Engineer: The target is a bacterial protein, the large polyvalent protein associated domain-containing protein.

Target sequence: MMYPYMTLADETEIVHSQIIEKDGMRKVIVNFERPTEDGFDSARCELPDYKWTERQGYSDEEIAMFEELLHNNAHLLYRYAENGGIQIA

Starting minibinder: GIVYTEETFRSPNFGVDGFNRLLKEENPEVLREVVRILERIVDEHAERYSPYQMRYIRHTLKLLRKKLQ

Modelled complex:
Amino acid sequence: MMYPYMTLADETEIVHSQIIEKDGMRKVIVNFERPTEDGFDSARCELPDYKWTERQGYSDEEIAMFEELLHNNAHLLYRYAENGGIQIA
Amino acid sequence: GIVYTEETFRSPNFGVDGFNRLLKEENPEVLREVVRILERIVDEHAERYSPYQMRYIRHTLKLLRKKLQ
Repeated sequence: MMYPYMTLADETEIVHSQIIEKDGMRKVIVNFERPTEDGFDSARCELPDYKWTERQGYSDEEIAMFEELLHNNAHLLYRYAENGGIQIA
Repeated sequence: GIVYTEETFRSPNFGVDGFNRLLKEENPEVLREVVRILERIVDEHAERYSPYQMRYIRHTLKLLRKKLQ
């Protein structure tokens, strides 16, 4: 289940998973999703390793900005992922 | 083909990848059935879905309606 976190000016919605405990790690999956005239652009990043597992439609520059955003927001994303994300504005 | 039902769209595993795949569907009979399902969700069942789910449902419905005109 994915929980809303933030909507950017270009209508990219940033959503996150709950904590996923796998391989001795506490992972949070973050998706970036933008409505387009033909469907949706998407990208997916796994924390804490900052591993990009999917990208469709976003540029290298946009992914770089998203990665910087994730570094700046990782603590809050983990805090909300622990709490189920229900109260995120 | 994938068979689409309301349960498809309620699933937490049906996300952007699923909607993009659906939007690539070319069979007009499948697309018309999906439109009927999504319209029912929007008109009668919207309270059963998160605002996040409804964002993708409404956008997809808009695109499918244009495709079928």

Analyst: Every structure and outcome here is a computed prediction, and none comes from an experiment.

Engineer: What happens with D17R+N20T+Y52F in the binder?

Analyst: The modelled interface deteriorates. In the starting design, D17 in helix 2 lies near the like-charged target E54, while N20 rests against target F40 and hydrogen bonds to its backbone. Y52 in helix 4 contacts target M2, V15 and E33, and hydrogen bonds to E33. The candidate cannot be placed reliably, and no single change can be blamed. The starting design remains the parent.

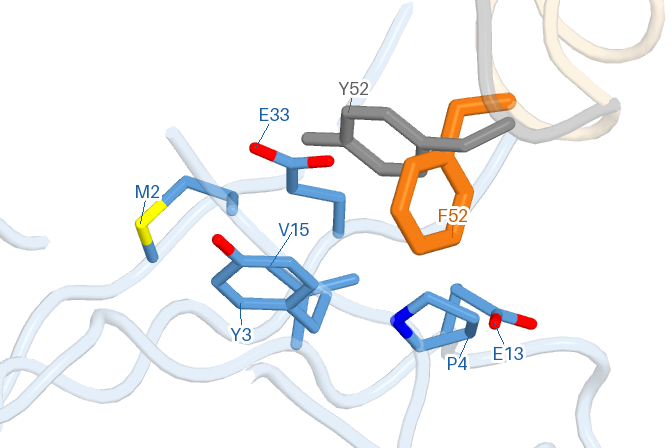
Y52F near target M2, V15 and E33, with the old side chain gray, the new one orange and target residues blue. Only one of the repeated predictions is pictured each time, with dashes for its possible hydrogen bonds; the discussion ignores those that don't recur across predictions.

Engineer: And L63V, in helix 4?

Analyst: That improves the modelled interface. Leucine lies against target E37, whereas valine meets the neighbouring D38, and binder D17 gains a salt bridge to target R44. The shorter side chain may let the binder settle better against this loop. L63V is carried into the new parent.

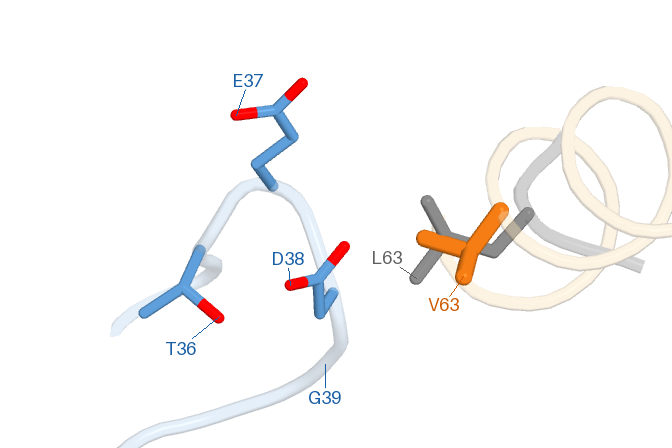
L63V beside target T36, E37, D38 and G39.

Engineer: What does Y52F do on its own?

Analyst: It makes the modelled interface deteriorate, so the parent stays. The tyrosine touches target V15 and hydrogen bonds to target E33. Phenylalanine lacks the hydroxyl and lies against target E13 instead, while binder V16 loses touch with target S42. The hydroxyl probably helps hold an aromatic ring in place here.

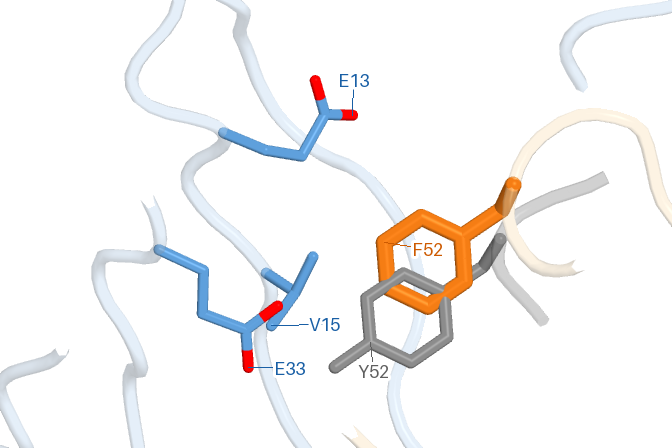
Y52F with target E13, V15 and E33.

Engineer: How about H59D, also in helix 4?

Analyst: The modelled interface deteriorates sharply. Histidine sits against target P35 and F40 and hydrogen bonds to the backbone of target T36 and G39. No dependable arrangement emerges with aspartate. It plausibly suffers from having no ring or side-chain hydrogen bond donor, and from bringing negative charge to an acidic loop. H59 stays.

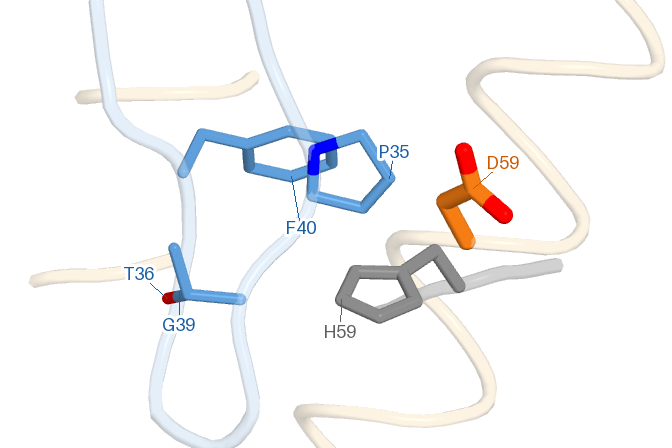
H59D among target P35, T36, G39 and F40.

Engineer: In helix 2, what comes of L23Y?

Analyst: Here the modelled interface deteriorates, and the parent keeps leucine. Either side chain contacts target G39 and F40, but with tyrosine the nearby binder F19 loses its contact with F40. The larger ring may disturb how its neighbours fit.

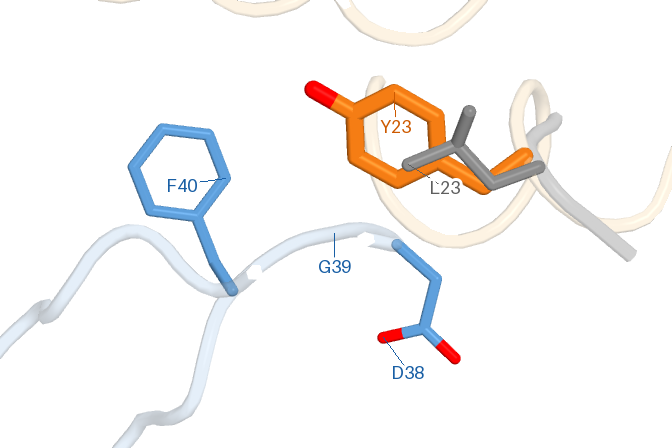
L23Y next to target D38, G39 and F40.

Engineer: What about R55Q, in helix 4?

Analyst: With glutamine, the modelled interface deteriorates. The parent's arginine hydrogen bonds to the backbone of target E11, while glutamine only grazes target E13. A long, positive side chain likely suits this acidic patch better, and R55 is retained.

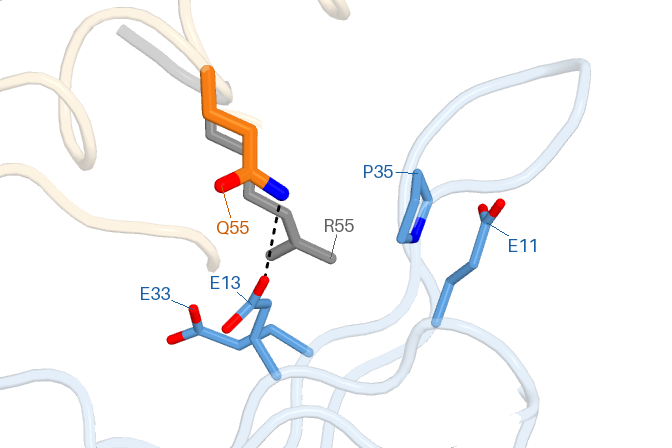
R55Q near target E11, E13, E33 and P35.

Engineer: How does L23R fare?

Analyst: The modelled interface deteriorates badly, leaving the parent as it is. Leucine offers target G39 and F40 a nonpolar surface, where a charged group may be costly to bury. That is an inference, since this candidate's placement is too uncertain to show new contacts.

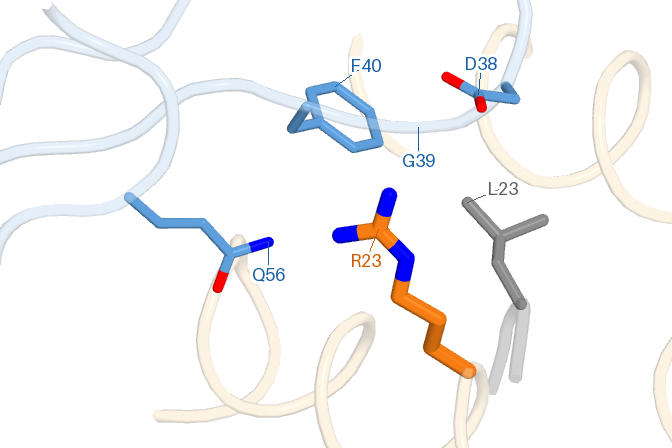
L23R with target D38, G39, F40 and Q56.

Engineer: And R55H?

Analyst: The modelled interface deteriorates. Histidine gives up the hydrogen bond to the target E11 backbone and only brushes target E13 and P35. Being short and mostly neutral, it seems to share glutamine's lack of reach and charge. Arginine stays.

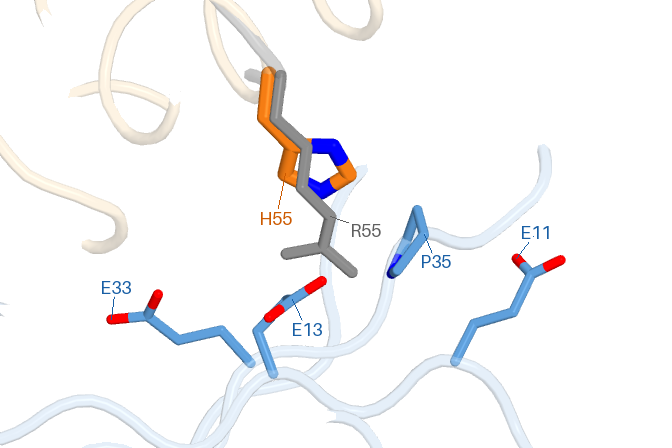
R55H near target E11, E13, E33 and P35.

Engineer: What is the effect of Y56V, in helix 4?

Analyst: The modelled interface improves, and this candidate becomes the parent. Tyrosine contacts target E33 and F40 and hydrogen bonds to E33, while valine keeps only the F40 contact. Binder V16 also loses target S42, binder F19 loses target F40, and the salt bridge from binder D17 to target R44 goes. These losses do not explain the gain, though a smaller nonpolar side chain may fit more easily beside F40.

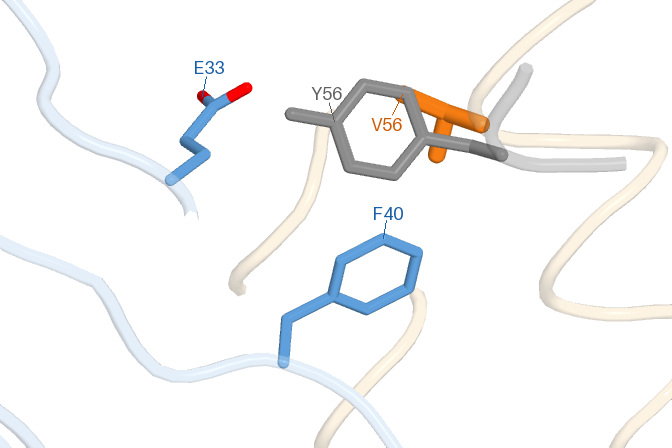
Y56V beside target E33 and F40.

Engineer: What follows from R21E+V56L+T60S?

Analyst: Together they improve the modelled interface, and all pass into the parent. Binder position 21, in helix 2, has no lasting target contact before or after. Leucine at 56 meets target F40 as valine does, and serine at 60, in helix 4, skims it as threonine does. Elsewhere, binder P12 reaches target M1, binder V16 regains target S42, and binder D17 again forms its salt bridge with target R44. The credit cannot be assigned to any one change.

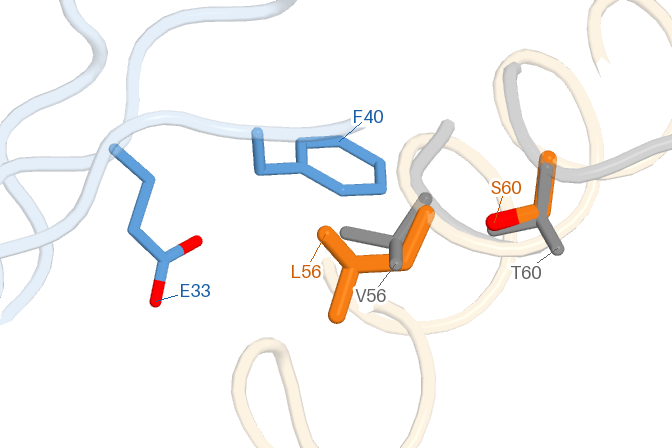
V56L+T60S with target E33 and F40.

Engineer: How does L23R+Y52R+V63E compare?

Analyst: The modelled interface deteriorates greatly, and none is kept. R23 trades leucine's contact with target F40 for one with target D38 and a hydrogen bond to the target E37 backbone. R52 still touches target M2 and forms a salt bridge with target E33, but loses target V15. E63 lies against target E37 instead of D38, putting acid beside acid. Binder P12, D17 and K66 lose their links to target M1, R44 and E37, respectively. The new polar contacts apparently fail to compensate, though the changes cannot be separated.

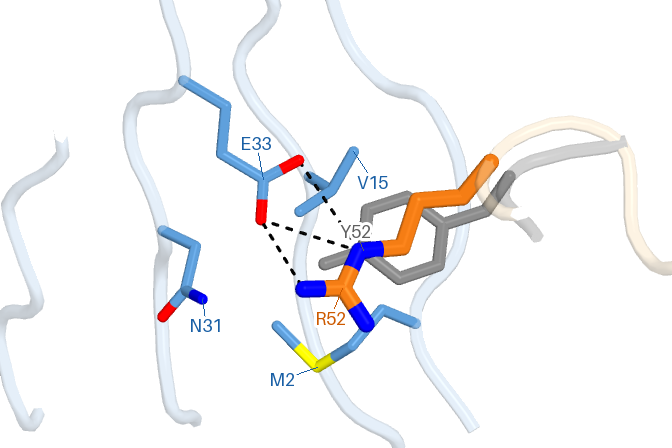
Y52R among target M2, V15, N31 and E33.

Engineer: What about V16A+D17A+Y52V?

Analyst: The modelled interface is about the same, so the parent stands. In helix 2, A16 keeps target E33 and F40 but not S42. A17 sheds both the salt bridge with target R44 and the like-charge pairing with target E54. V52 loses the hydrogen bond to target E33 and nestles against target M2, Y3, P4 and V15. Binder N20 and L56 pick up target Q56 and E33, respectively, while binder P12, L23 and K66 lose contacts. Gains and losses may cancel, and in this combination tyrosine at 52 is dispensable.

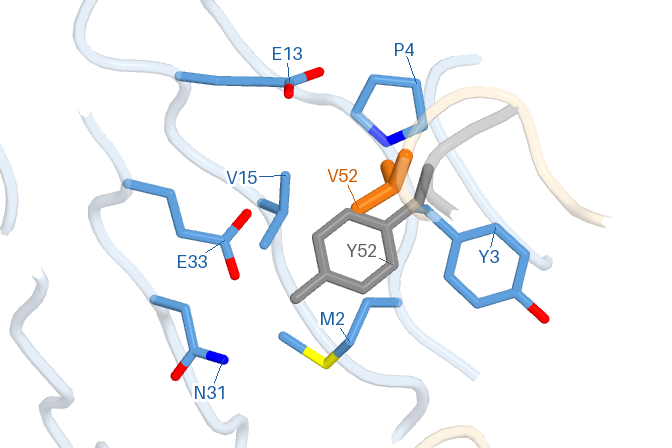
Y52V with target M2, Y3, P4, V15 and E33.

Engineer: And S60N?

Analyst: The modelled interface deteriorates steeply. Serine and asparagine each make only glancing contact with target F40, so the local contacts explain little. However, binder N20 loses both its contact with F40 and its hydrogen bond to that backbone, and binder V16 loses target S42. The bulkier amide may shift helix 2 indirectly. S60 remains.

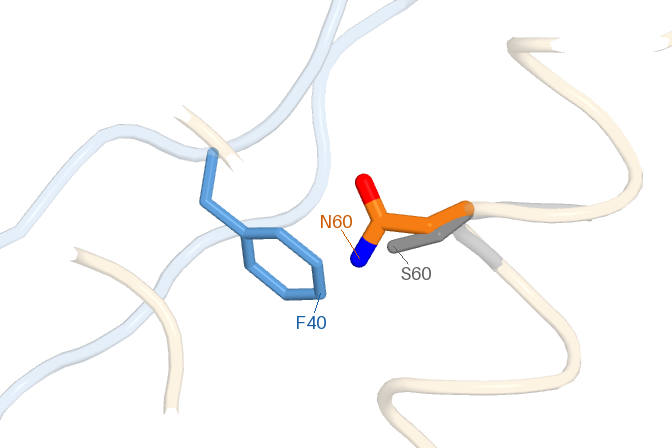
S60N beside target F40.

Engineer: What does H59W do?

Analyst: It leaves the modelled interface essentially unchanged, and the parent keeps histidine. Tryptophan preserves the contacts with target P35 and F40 and the hydrogen bonds to the backbone of target T36 and G39. It also leans on T36, while binder K66 loses contact with target E37. Both side chains offer a ring bearing an NH donor, which may be what this site needs.

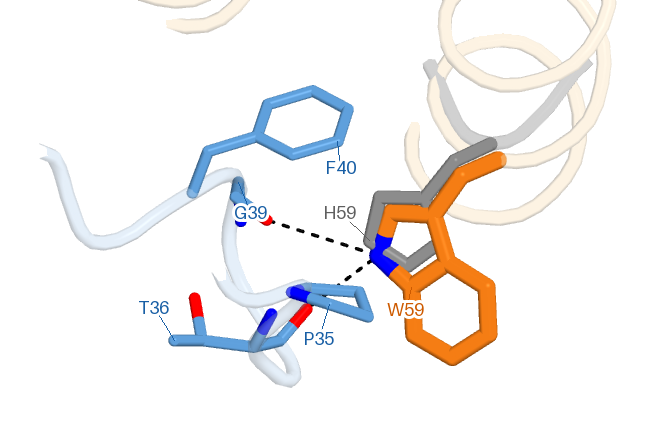
H59W among target P35, T36, G39 and F40.

Engineer: How does Y52F+H59S+V63Y turn out?

Analyst: The modelled interface deteriorates severely, and the parent is retained. No trustworthy placement is available to show new contacts. F52 lacks the hydroxyl that bonds to target E33, S59 lacks the ring that meets target P35 and F40, and Y63 adds bulk where valine touches target D38. Any of these could contribute.

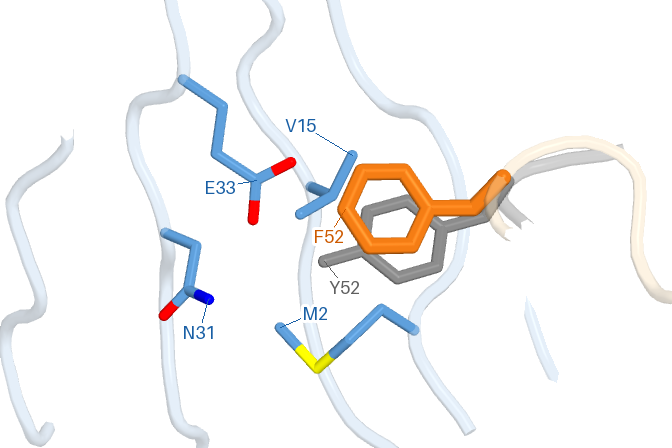
Y52F laid onto the parent's pose, near target M2, V15, N31 and E33.

Engineer: And N20I+H59M+S60M?

Analyst: With these the modelled interface deteriorates heavily, and none is adopted. Isoleucine and methionine cannot reproduce the side-chain hydrogen bonds that binder N20 makes to the backbone of target F40, or that binder H59 makes to the backbone of target T36 and G39. M60 is also much larger than the serine that skims F40. The candidate's position is unresolved, so these causes are only possibilities.

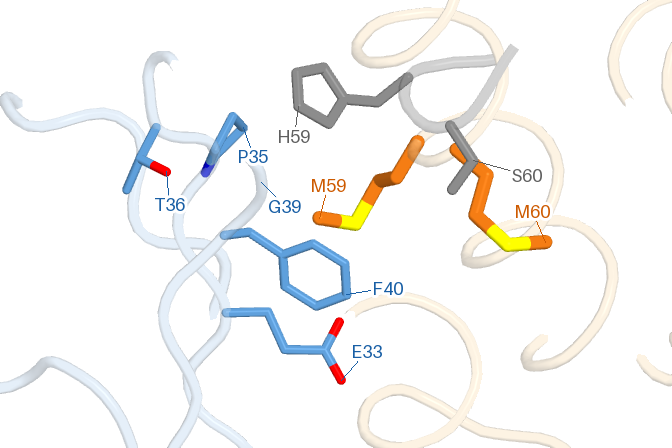
H59M+S60M with target E33, P35, T36, G39 and F40.

Engineer: Which design is best overall?

Analyst: The one carrying R21E+Y56L+T60S+L63V relative to the start. Its modelled interface improves greatly on the original and is predicted with confidence.

Final sequence: GIVYTEETFRSPNFGVDGFNELLKEENPEVLREVVRILERIVDEHAERYSPYQMRLIRHSLKVLRKKLQ

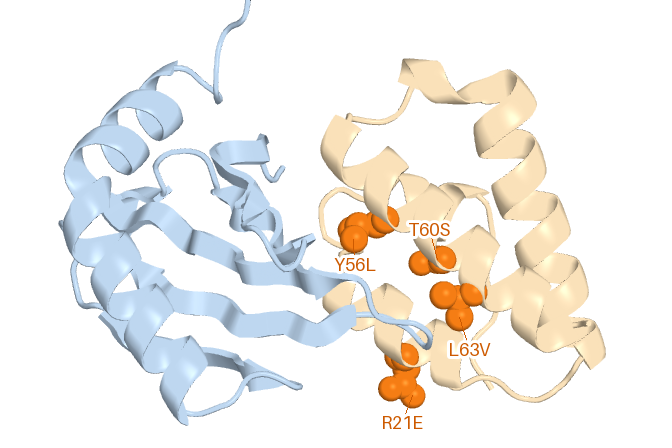
The whole final complex, with the target pale blue, the binder pale orange and the side chains of R21E+Y56L+T60S+L63V as orange spheres.

Engineer: What does this target want from a binder?

Analyst: The predictions favor surrounding target F40 with nonpolar side chains from binder V16, F19, L23 and L56. Leucine suits 23 better than tyrosine or arginine, and an aliphatic residue suits 56 better than tyrosine. They also favor hydrogen bonds to the target backbone, from asparagine at binder 20 and from histidine or tryptophan at 59.

Around that core, they favor arginine at binder 55 near target E11 and E13, valine at 63 against target D38, and a small residue such as serine at 60. At binder 52, tyrosine bonded to target E33 beats phenylalanine, although valine is tolerated alongside V16A+D17A. Binder D17 and K66 form salt bridges with target R44 and E37, but these appear less essential.

The clearest things to avoid, going by single changes, are aspartate at 59, arginine at 23 and asparagine at 60, each of which makes the modelled interface deteriorate sharply.